Mutating a nanobody against a Limnobacter globin

The starting design is a nanobody of 112 residues that sits against a helical surface of a globin from Limnobacter sp. CACIAM 66H1, using all three CDR loops and part of its framework. Every statement about binding here rests on a computed assessment of a predicted structure, and nothing has been measured.

Target sequence: MKSIRSFVAAIAIIMSIPLSAQAGSEKSLYEQLGGKESIRTVMDDFVVRLKADPRIGDQFAATNADRLASQLTDQVCEAAGGPCKYVGLDMKAAHAGMTITKAHFNALVEVLQVSMNAHSVPFDVQLEVLSMLAPMHRDVITVR

Starting nanobody sequence: EVQLVESGGGLVQAGGSLRLSCVASGITLEWGIEAWYRQPPGNERDWVATIAFEVTMYADSVKGRFTVSRDNAKNTLYLQMNSLEPEDTATYYCWDVKNKIWGQGTLVTVSS

Computed backbone of the complex, before any changes:
Amino acid sequence: MKSIRSFVAAIAIIMSIPLSAQAGSEKSLYEQLGGKESIRTVMDDFVVRLKADPRIGDQFAATNADRLASQLTDQVCEAAGGPCKYVGLDMKAAHAGMTITKAHFNALVEVLQVSMNAHSVPFDVQLEVLSMLAPMHRDVITVR
Amino acid sequence: EVQLVESGGGLVQAGGSLRLSCVASGITLEWGIEAWYRQPPGNERDWVATIAFEVTMYADSVKGRFTVSRDNAKNTLYLQMNSLEPEDTATYYCWDVKNKIWGQGTLVTVSS
Repeated sequence: MKSIRSFVAAIAIIMSIPLSAQAGSEKSLYEQLGGKESIRTVMDDFVVRLKADPRIGDQFAATNADRLASQLTDQVCEAAGGPCKYVGLDMKAAHAGMTITKAHFNALVEVLQVSMNAHSVPFDVQLEVLSMLAPMHRDVITVR
Repeated sequence: EVQLVESGGGLVQAGGSLRLSCVASGITLEWGIEAWYRQPPGNERDWVATIAFEVTMYADSVKGRFTVSRDNAKNTLYLQMNSLEPEDTATYYCWDVKNKIWGQGTLVTVSS
């Protein structure tokens, strides 16, 4: 009888937010990034691109590349739910005395996206990583 | 309560233009990450465009024809669609990355 089909349809509409959508989020962002070694690979590439970028590279001219990549790796790893601990300065203190504009921040976002894309990070994972930057913009941008 | 409400869809001839709007309430879009997705009839939902802070990104199929933008004063995300093709026929959805909220969708039909 057709009524059995109606029961299934009604349940699907009301209660069944598809479990498949939830199953796609079972892995942590850390696991989706491929763990600490994969994060470090992306951060190494990111630091190289940052220092070479004509829009923002001068902000990093004196910065040790290996240390920056290591600190960024710990920061992303911890924020993504990984086992790492970021022990560097908070973002406000790390950027104290710098003149960081909105344009600098946007250039950094572009460079990070390019690095993640170059290392085949899935786009939805890239968006999650970029979303971690949203709460930082206030502490990083010193000039409006 | 967080809501995203799309509008601006409709029937348009191939080669035409439409501008979609997505009005947000309960959240502020400024300095956020928002995306447009579309679902063609009988197909899966596909990514179209993203605005992350002020950085815009586009699917290859729409690059050069579509422009995503945000008006922070109106708390509204836009998708300007030019040079429309029948393959652009779909229900278009806006998506807020932080809150993981979809809008209800707006139908765009491009006739040949």

Numbering runs sequentially along each chain, with no antibody scheme. In CDR2, Phe53 rests on a hydrophobic patch formed by the target's Phe105, Val109, Leu133 and Ala134. Its neighbor Glu54 makes a salt bridge with target Lys102 and a hydrogen bond to Asn106. The binder's Trp47, Thr50, Met57 and Val97 cover the region around target Phe123 and Leu127, while its Trp31 lies against target Phe105 and His137.

The first design combines Thr50Met and Ala52Trp in CDR2. Once these are in the sequence, predicted affinity is lower than at the start. Thr50 originally touches target Leu127, and Ala52 has no steady partner. The variant cannot be placed reliably, so crowding by the larger side chains is only a possible explanation.

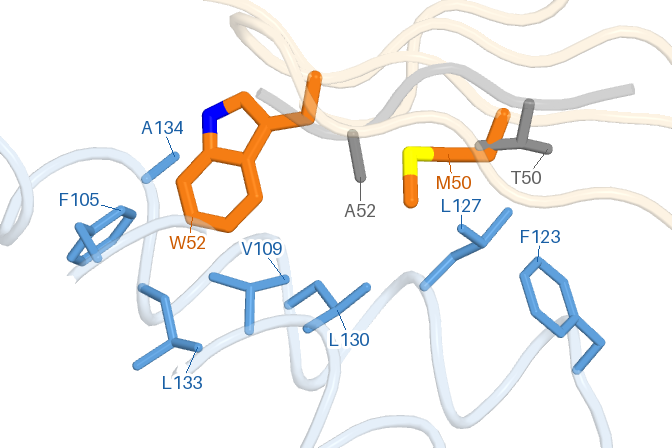
Ala52Trp and Thr50Met near target Val109, Leu127 and Leu130, with old side chains gray, new ones orange and target residues blue. Each close-up shows one of several predicted models, with close polar atoms joined by dashes; only those that persist from model to model count as bonds in the text.

Computed for Trp47Phe with Phe53Pro, binding is far weaker. Framework residue Trp47 normally meets target Phe123, and Phe53 covers the hydrophobic patch. Proline offers little surface and constrains the backbone, which may disturb CDR2, but the two effects cannot be separated.

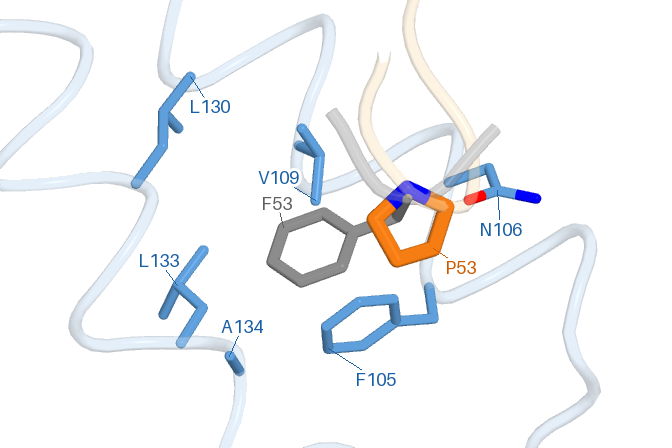
Phe53Pro overlaid on the earlier pose, near target Phe105, Val109 and Leu133.

The predicted affinity of the Glu54Ile variant comes out far behind that of the starting design. Isoleucine can supply neither the salt bridge to target Lys102 nor a side-chain hydrogen bond to Asn106. No dependable pose emerges, but this single mutation suggests that the polar contacts matter.

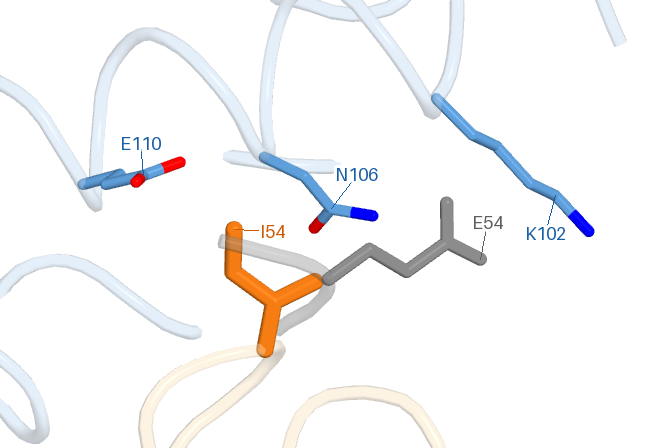
Glu54Ile beside target Lys102, Asn106 and Glu110.

For the binder carrying Thr50Glu and Phe53Val, modelled association is strongly disfavored relative to the start. Its placement is uncertain. In the original arrangement, glutamate would bring a charge beside target Leu127 and valine would cover less of the hydrophobic patch, and either could be costly.

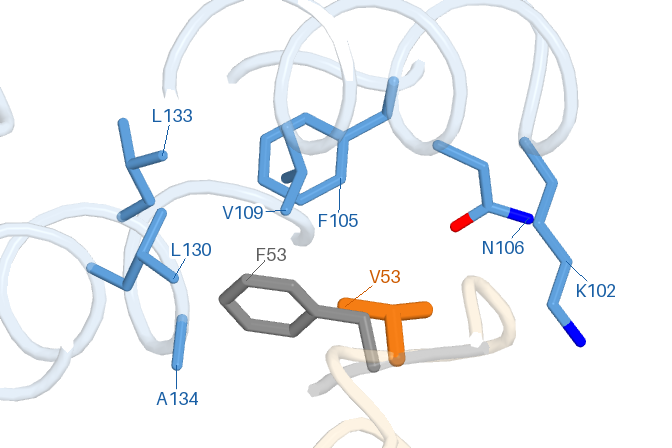
Phe53Val among target Phe105, Val109, Leu133 and Ala134.

With Phe53Leu alone in the sequence, affinity is expected to be lower. Leucine remains hydrophobic but lacks the flat ring that lies against target Phe105 and Val109. Its own contacts are unresolved, although the result suggests that shape matters here as well as hydrophobicity.

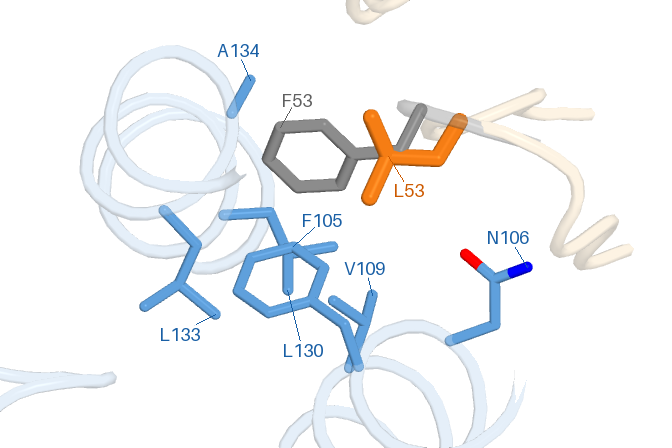
Phe53Leu with target Phe105, Val109 and Leu133.

The calculation for Phe53Ile with Val97Ala gives much weaker binding. Both side chains shrink, one at the hydrophobic patch and the other where CDR3 meets target Leu127. Lost packing at either site is plausible, though there is no trustworthy pose to confirm it.

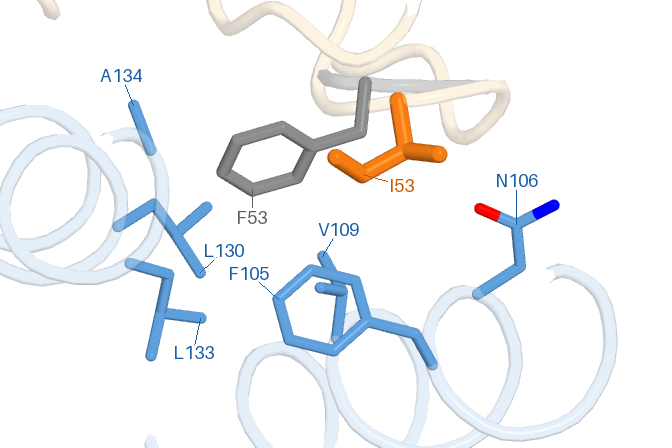
Phe53Ile near target Phe105, Val109 and Ala134.

The predicted affinity of the Thr28Asp and Val55Leu variant comes out about even with the start. Position 28, in CDR1, has no steady contact before or after. Leu55 keeps valine's contacts with target Val109 and Glu110 but loses Asn106. The pose shifts: binder Trp31 trades target Lys102 for Arg138, Phe53 gains target His137, and Met57 leaves target Gln113. These exchanges may cancel, and neither mutation is kept.

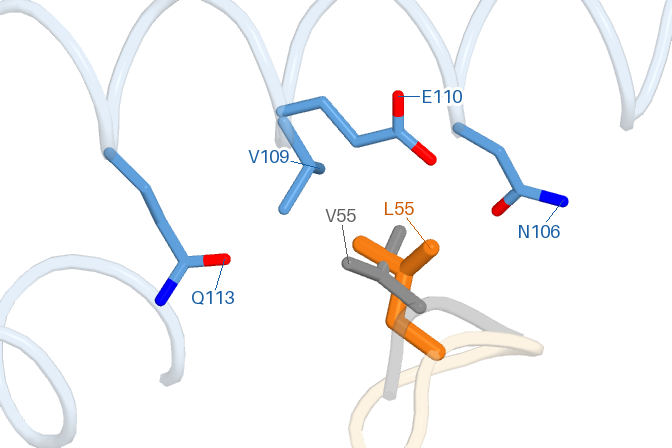
Val55Leu beside target Asn106, Val109, Glu110 and Gln113.

For the binder carrying Thr50Met and Phe53Leu, association is predicted to be less favorable than at the start. The original residues touch target Leu127 and the hydrophobic patch, respectively, and their replacements cannot be located with confidence. Phe53Leu also loses ground alone, so methionine evidently fails to rescue it.

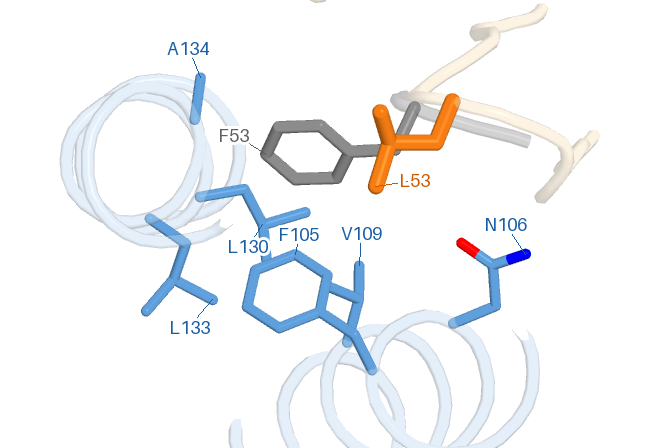
Phe53Leu among target Phe105, Val109, Leu130 and Ala134.

Once Glu54Tyr and Val97Asn are introduced, computed affinity is lower. Tyrosine removes the charge that pairs with target Lys102, while asparagine puts a polar amide where valine meets target Leu127. Either mismatch could contribute, but the new contacts are unknown.

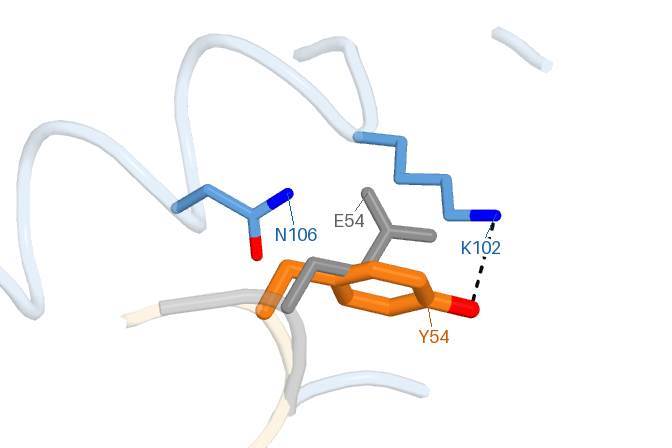
Glu54Tyr beside target Lys102 and Asn106.

Computed for Phe53Pro with Lys100Arg, binding is far weaker, and the complex has no reliable arrangement. In CDR3, Lys100 forms a salt bridge with target Glu128, which arginine could in principle preserve. Proline is the likelier cause, since it removes the ring from the hydrophobic patch, but it is not tested alone.

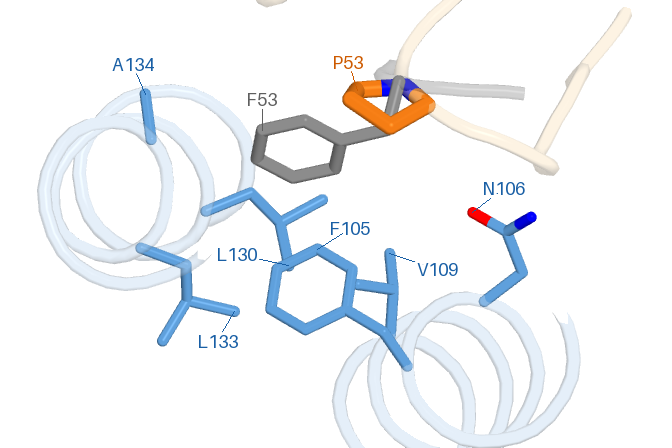
Phe53Pro superimposed on the earlier pose, with target Phe105, Val109 and Ala134.

The predicted affinity of the Phe53Ile and Val97Leu variant comes out ahead of the start, making it the best design so far. Ile53 touches target Val109 and Ala134, giving up Phe105 and Leu133, while Leu97 keeps the contact with target Leu127. Binder Ile33 now reaches that leucine too. Target Asn106 loses its contact with Val55, and its hydrogen bond with Glu54 gives way to packing.

This design differs from the much poorer Phe53Ile and Val97Ala design only at position 97. Alongside Ile53, leucine is therefore strongly preferred to alanine, probably because it better fills the space beside target Leu127. Both mutations are carried forward.

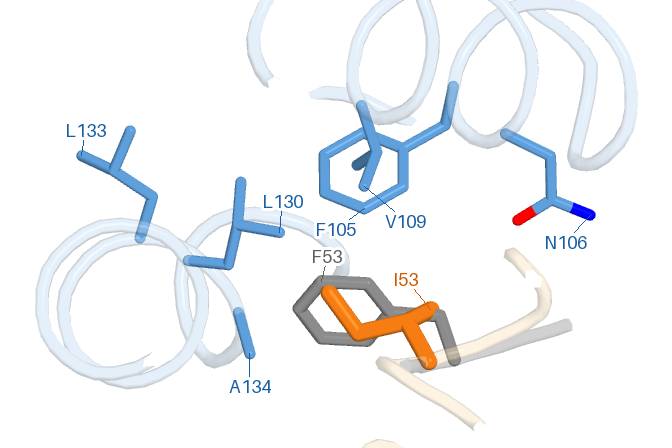
Phe53Ile with target Val109, Leu130 and Ala134.

For the binder that adds Ile53Thr, modelled association is strongly disfavored relative to the best design so far. Threonine is smaller and would bring a hydroxyl to the nonpolar contact with target Val109 and Ala134. The pose is unresolved, but loss of hydrophobic surface is a reasonable inference.

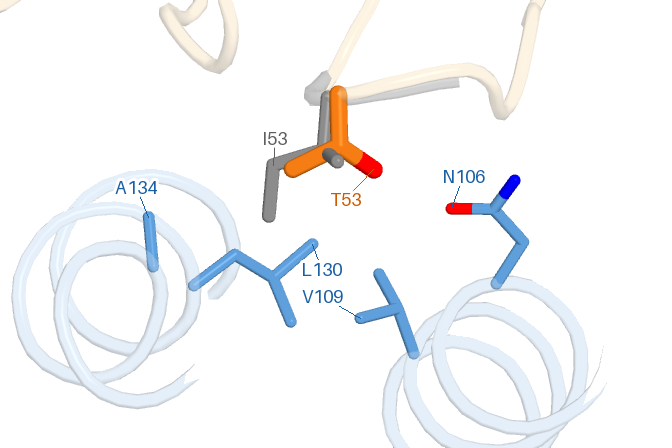
Ile53Thr laid onto the earlier pose, near target Val109, Leu130 and Ala134.

Once Glu54Met and Leu97Val are in the sequence, predicted affinity is far lower. Methionine cannot form the salt bridge with target Lys102, and the return to valine shortens the side chain facing target Leu127. With both changed and no secure placement, the loss cannot be assigned to either.

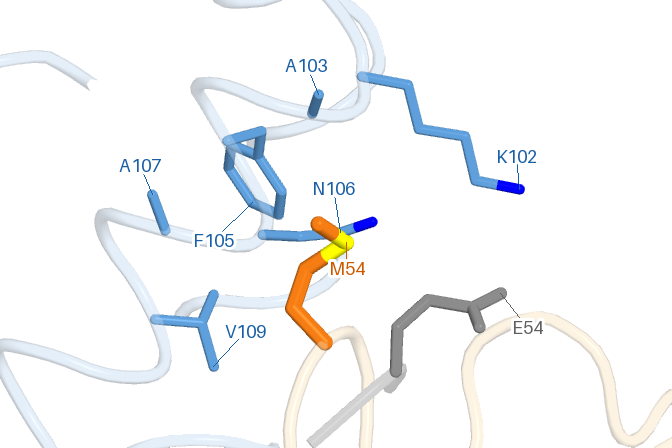
Glu54Met overlaid on the earlier pose, beside target Lys102, Phe105 and Asn106.

The calculation for Ile53Tyr with Lys100Arg gives tighter binding than the best design so far. Tyr53 keeps the contacts with target Val109 and Ala134, recovers Phe105 and Leu133, and forms hydrogen bonds to the backbone of Leu130 and Ala134. Binder Glu54 gains hydrogen bonds to target Asn106, including one involving backbone, and Arg100 maintains the salt bridge with target Glu128. Tyrosine seems to suit the patch by combining a ring for packing with a hydroxyl for the backbone, although arginine may share the credit. Both mutations are kept.

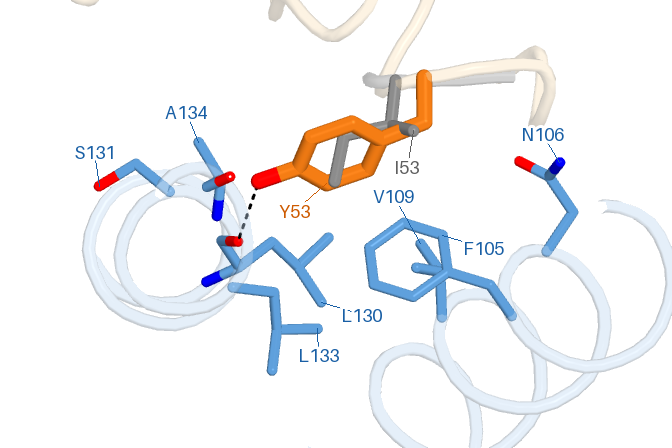
Ile53Tyr among target Phe105, Val109, Leu130, Leu133 and Ala134.

The predicted affinity of the Ala52Arg and Glu54Arg variant falls far behind this new best design. Ala52 only grazes target Asn106, Val109 and Leu130, and there may be no room for arginine. At position 54, the charge is reversed beside target Lys102 and the bonds to Asn106 are put at risk. Neither explanation can be checked against a reliable pose.

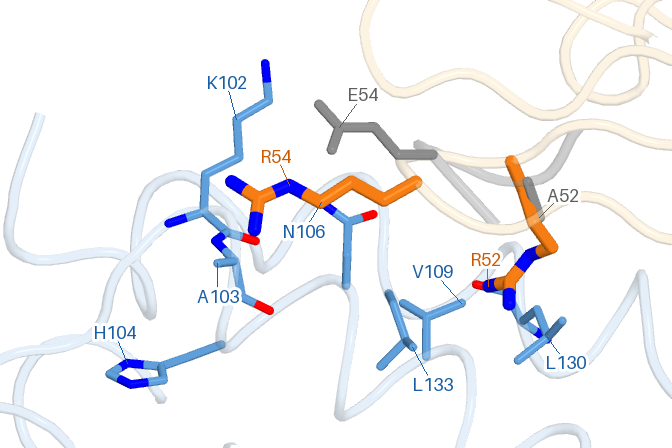
Ala52Arg and Glu54Arg laid onto the earlier pose, near target Lys102, Asn106, Val109 and Leu130.

For the binder carrying Arg100Gly, computed association is less favorable than for the best design so far. The salt bridge with target Glu128 disappears, and glycine makes no steady contact. Binder Glu54 also loses its packing and backbone hydrogen bond with target Asn106. New contacts from Tyr53 to the backbone of target Ser131 and from Trp95 to target Leu127 apparently do not compensate.

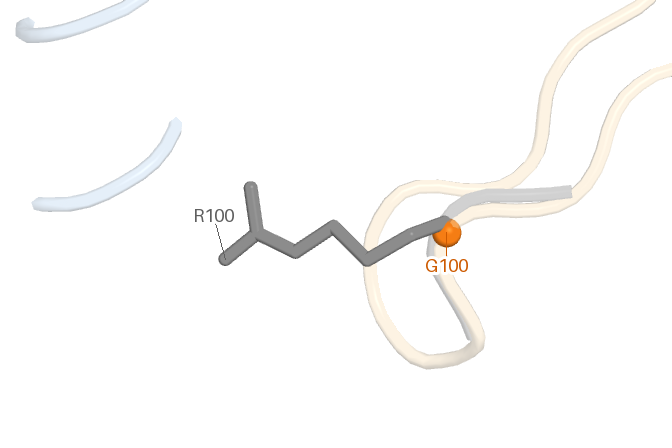
Arg100Gly with the old binder laid onto the new pose and no target residue close enough to draw.

With Tyr53Arg and Leu97Phe in the sequence, affinity is expected to be far lower. Arginine would replace the ring on the hydrophobic patch with a flexible, charged chain. Phenylalanine may be too bulky where Leu97 now meets target Leu127 and Ser131. The variant's own contacts remain uncertain.

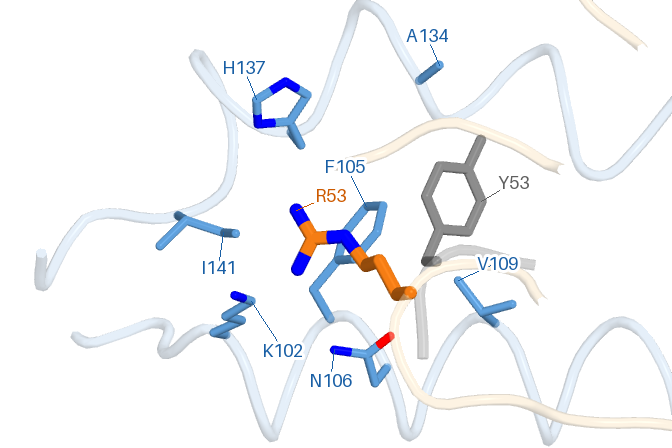
Tyr53Arg superimposed on the earlier pose, near target Phe105, Val109, Ala134 and His137.

Computed for Trp47Asn, binding is tighter than for the best design so far, and the mutation is kept. This framework position touches target Phe123 both before and after. The gain belongs to this single mutation, but the contacts do not explain it.

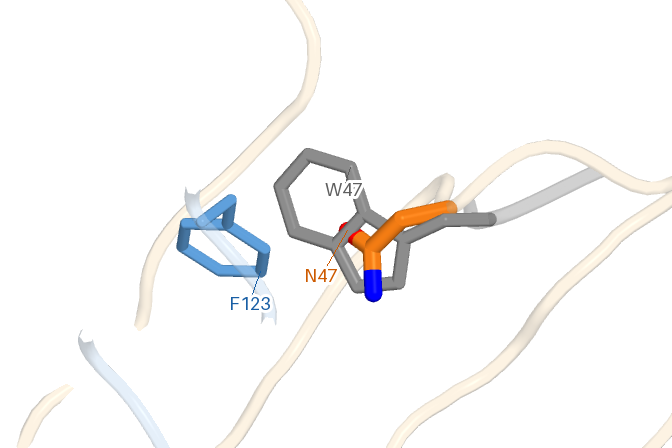
Trp47Asn beside target Phe123.

The best design overall thus carries Trp47Asn, Phe53Tyr, Val97Leu and Lys100Arg. It is predicted to bind far better than the starting design, and its interface is modelled with confidence.

Final nanobody sequence: EVQLVESGGGLVQAGGSLRLSCVASGITLEWGIEAWYRQPPGNERDNVATIAYEVTMYADSVKGRFTVSRDNAKNTLYLQMNSLEPEDTATYYCWDLKNRIWGQGTLVTVSS

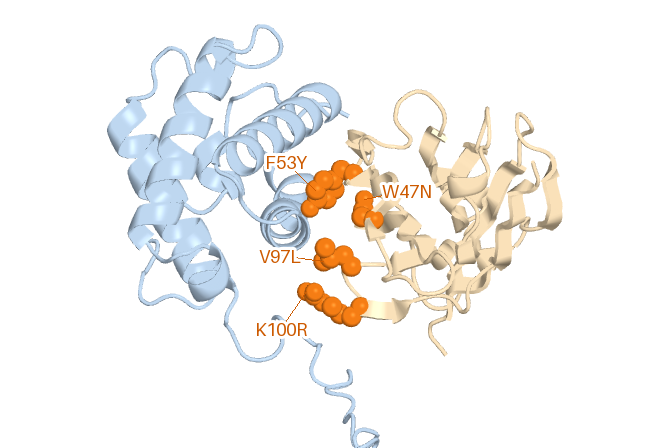
The whole final complex, with the target pale blue, the binder pale orange and side chains that differ from the start as orange spheres.

The predictions favor a binder that covers the hydrophobic surface of these helices and pairs with the polar groups around it. At binder position 53, the best design uses tyrosine, which lies against target Phe105, Val109 and Leu133 and hydrogen bonds to the backbone of Leu130, Ser131 and Ala134. Isoleucine is workable in combination with Leu97. Leucine and threonine each lose ground as single mutations at position 53, and designs with proline, valine or arginine there fare badly, though always with a second mutation.

Glutamate is favored at position 54, where every design that replaces it does worse. In the final model it bonds to target Asn106 without the earlier salt bridge to Lys102, so its value may lie in hydrogen bonding as much as in charge. In CDR3, the predictions favor leucine at position 97 against target Leu127 and a positive side chain at position 100 opposite target Glu128. Trimming these to alanine and glycine, respectively, is costly.

At position 47, asparagine is preferred to tryptophan beside target Phe123. The binder's Trp31, Ile33 and Met57 supply further packing but are never varied, and position 55 appears to accept valine or leucine. The predictions also lean toward keeping Thr50 and Ala52 small and uncharged, although the evidence against bulk or charge there comes only from paired mutations.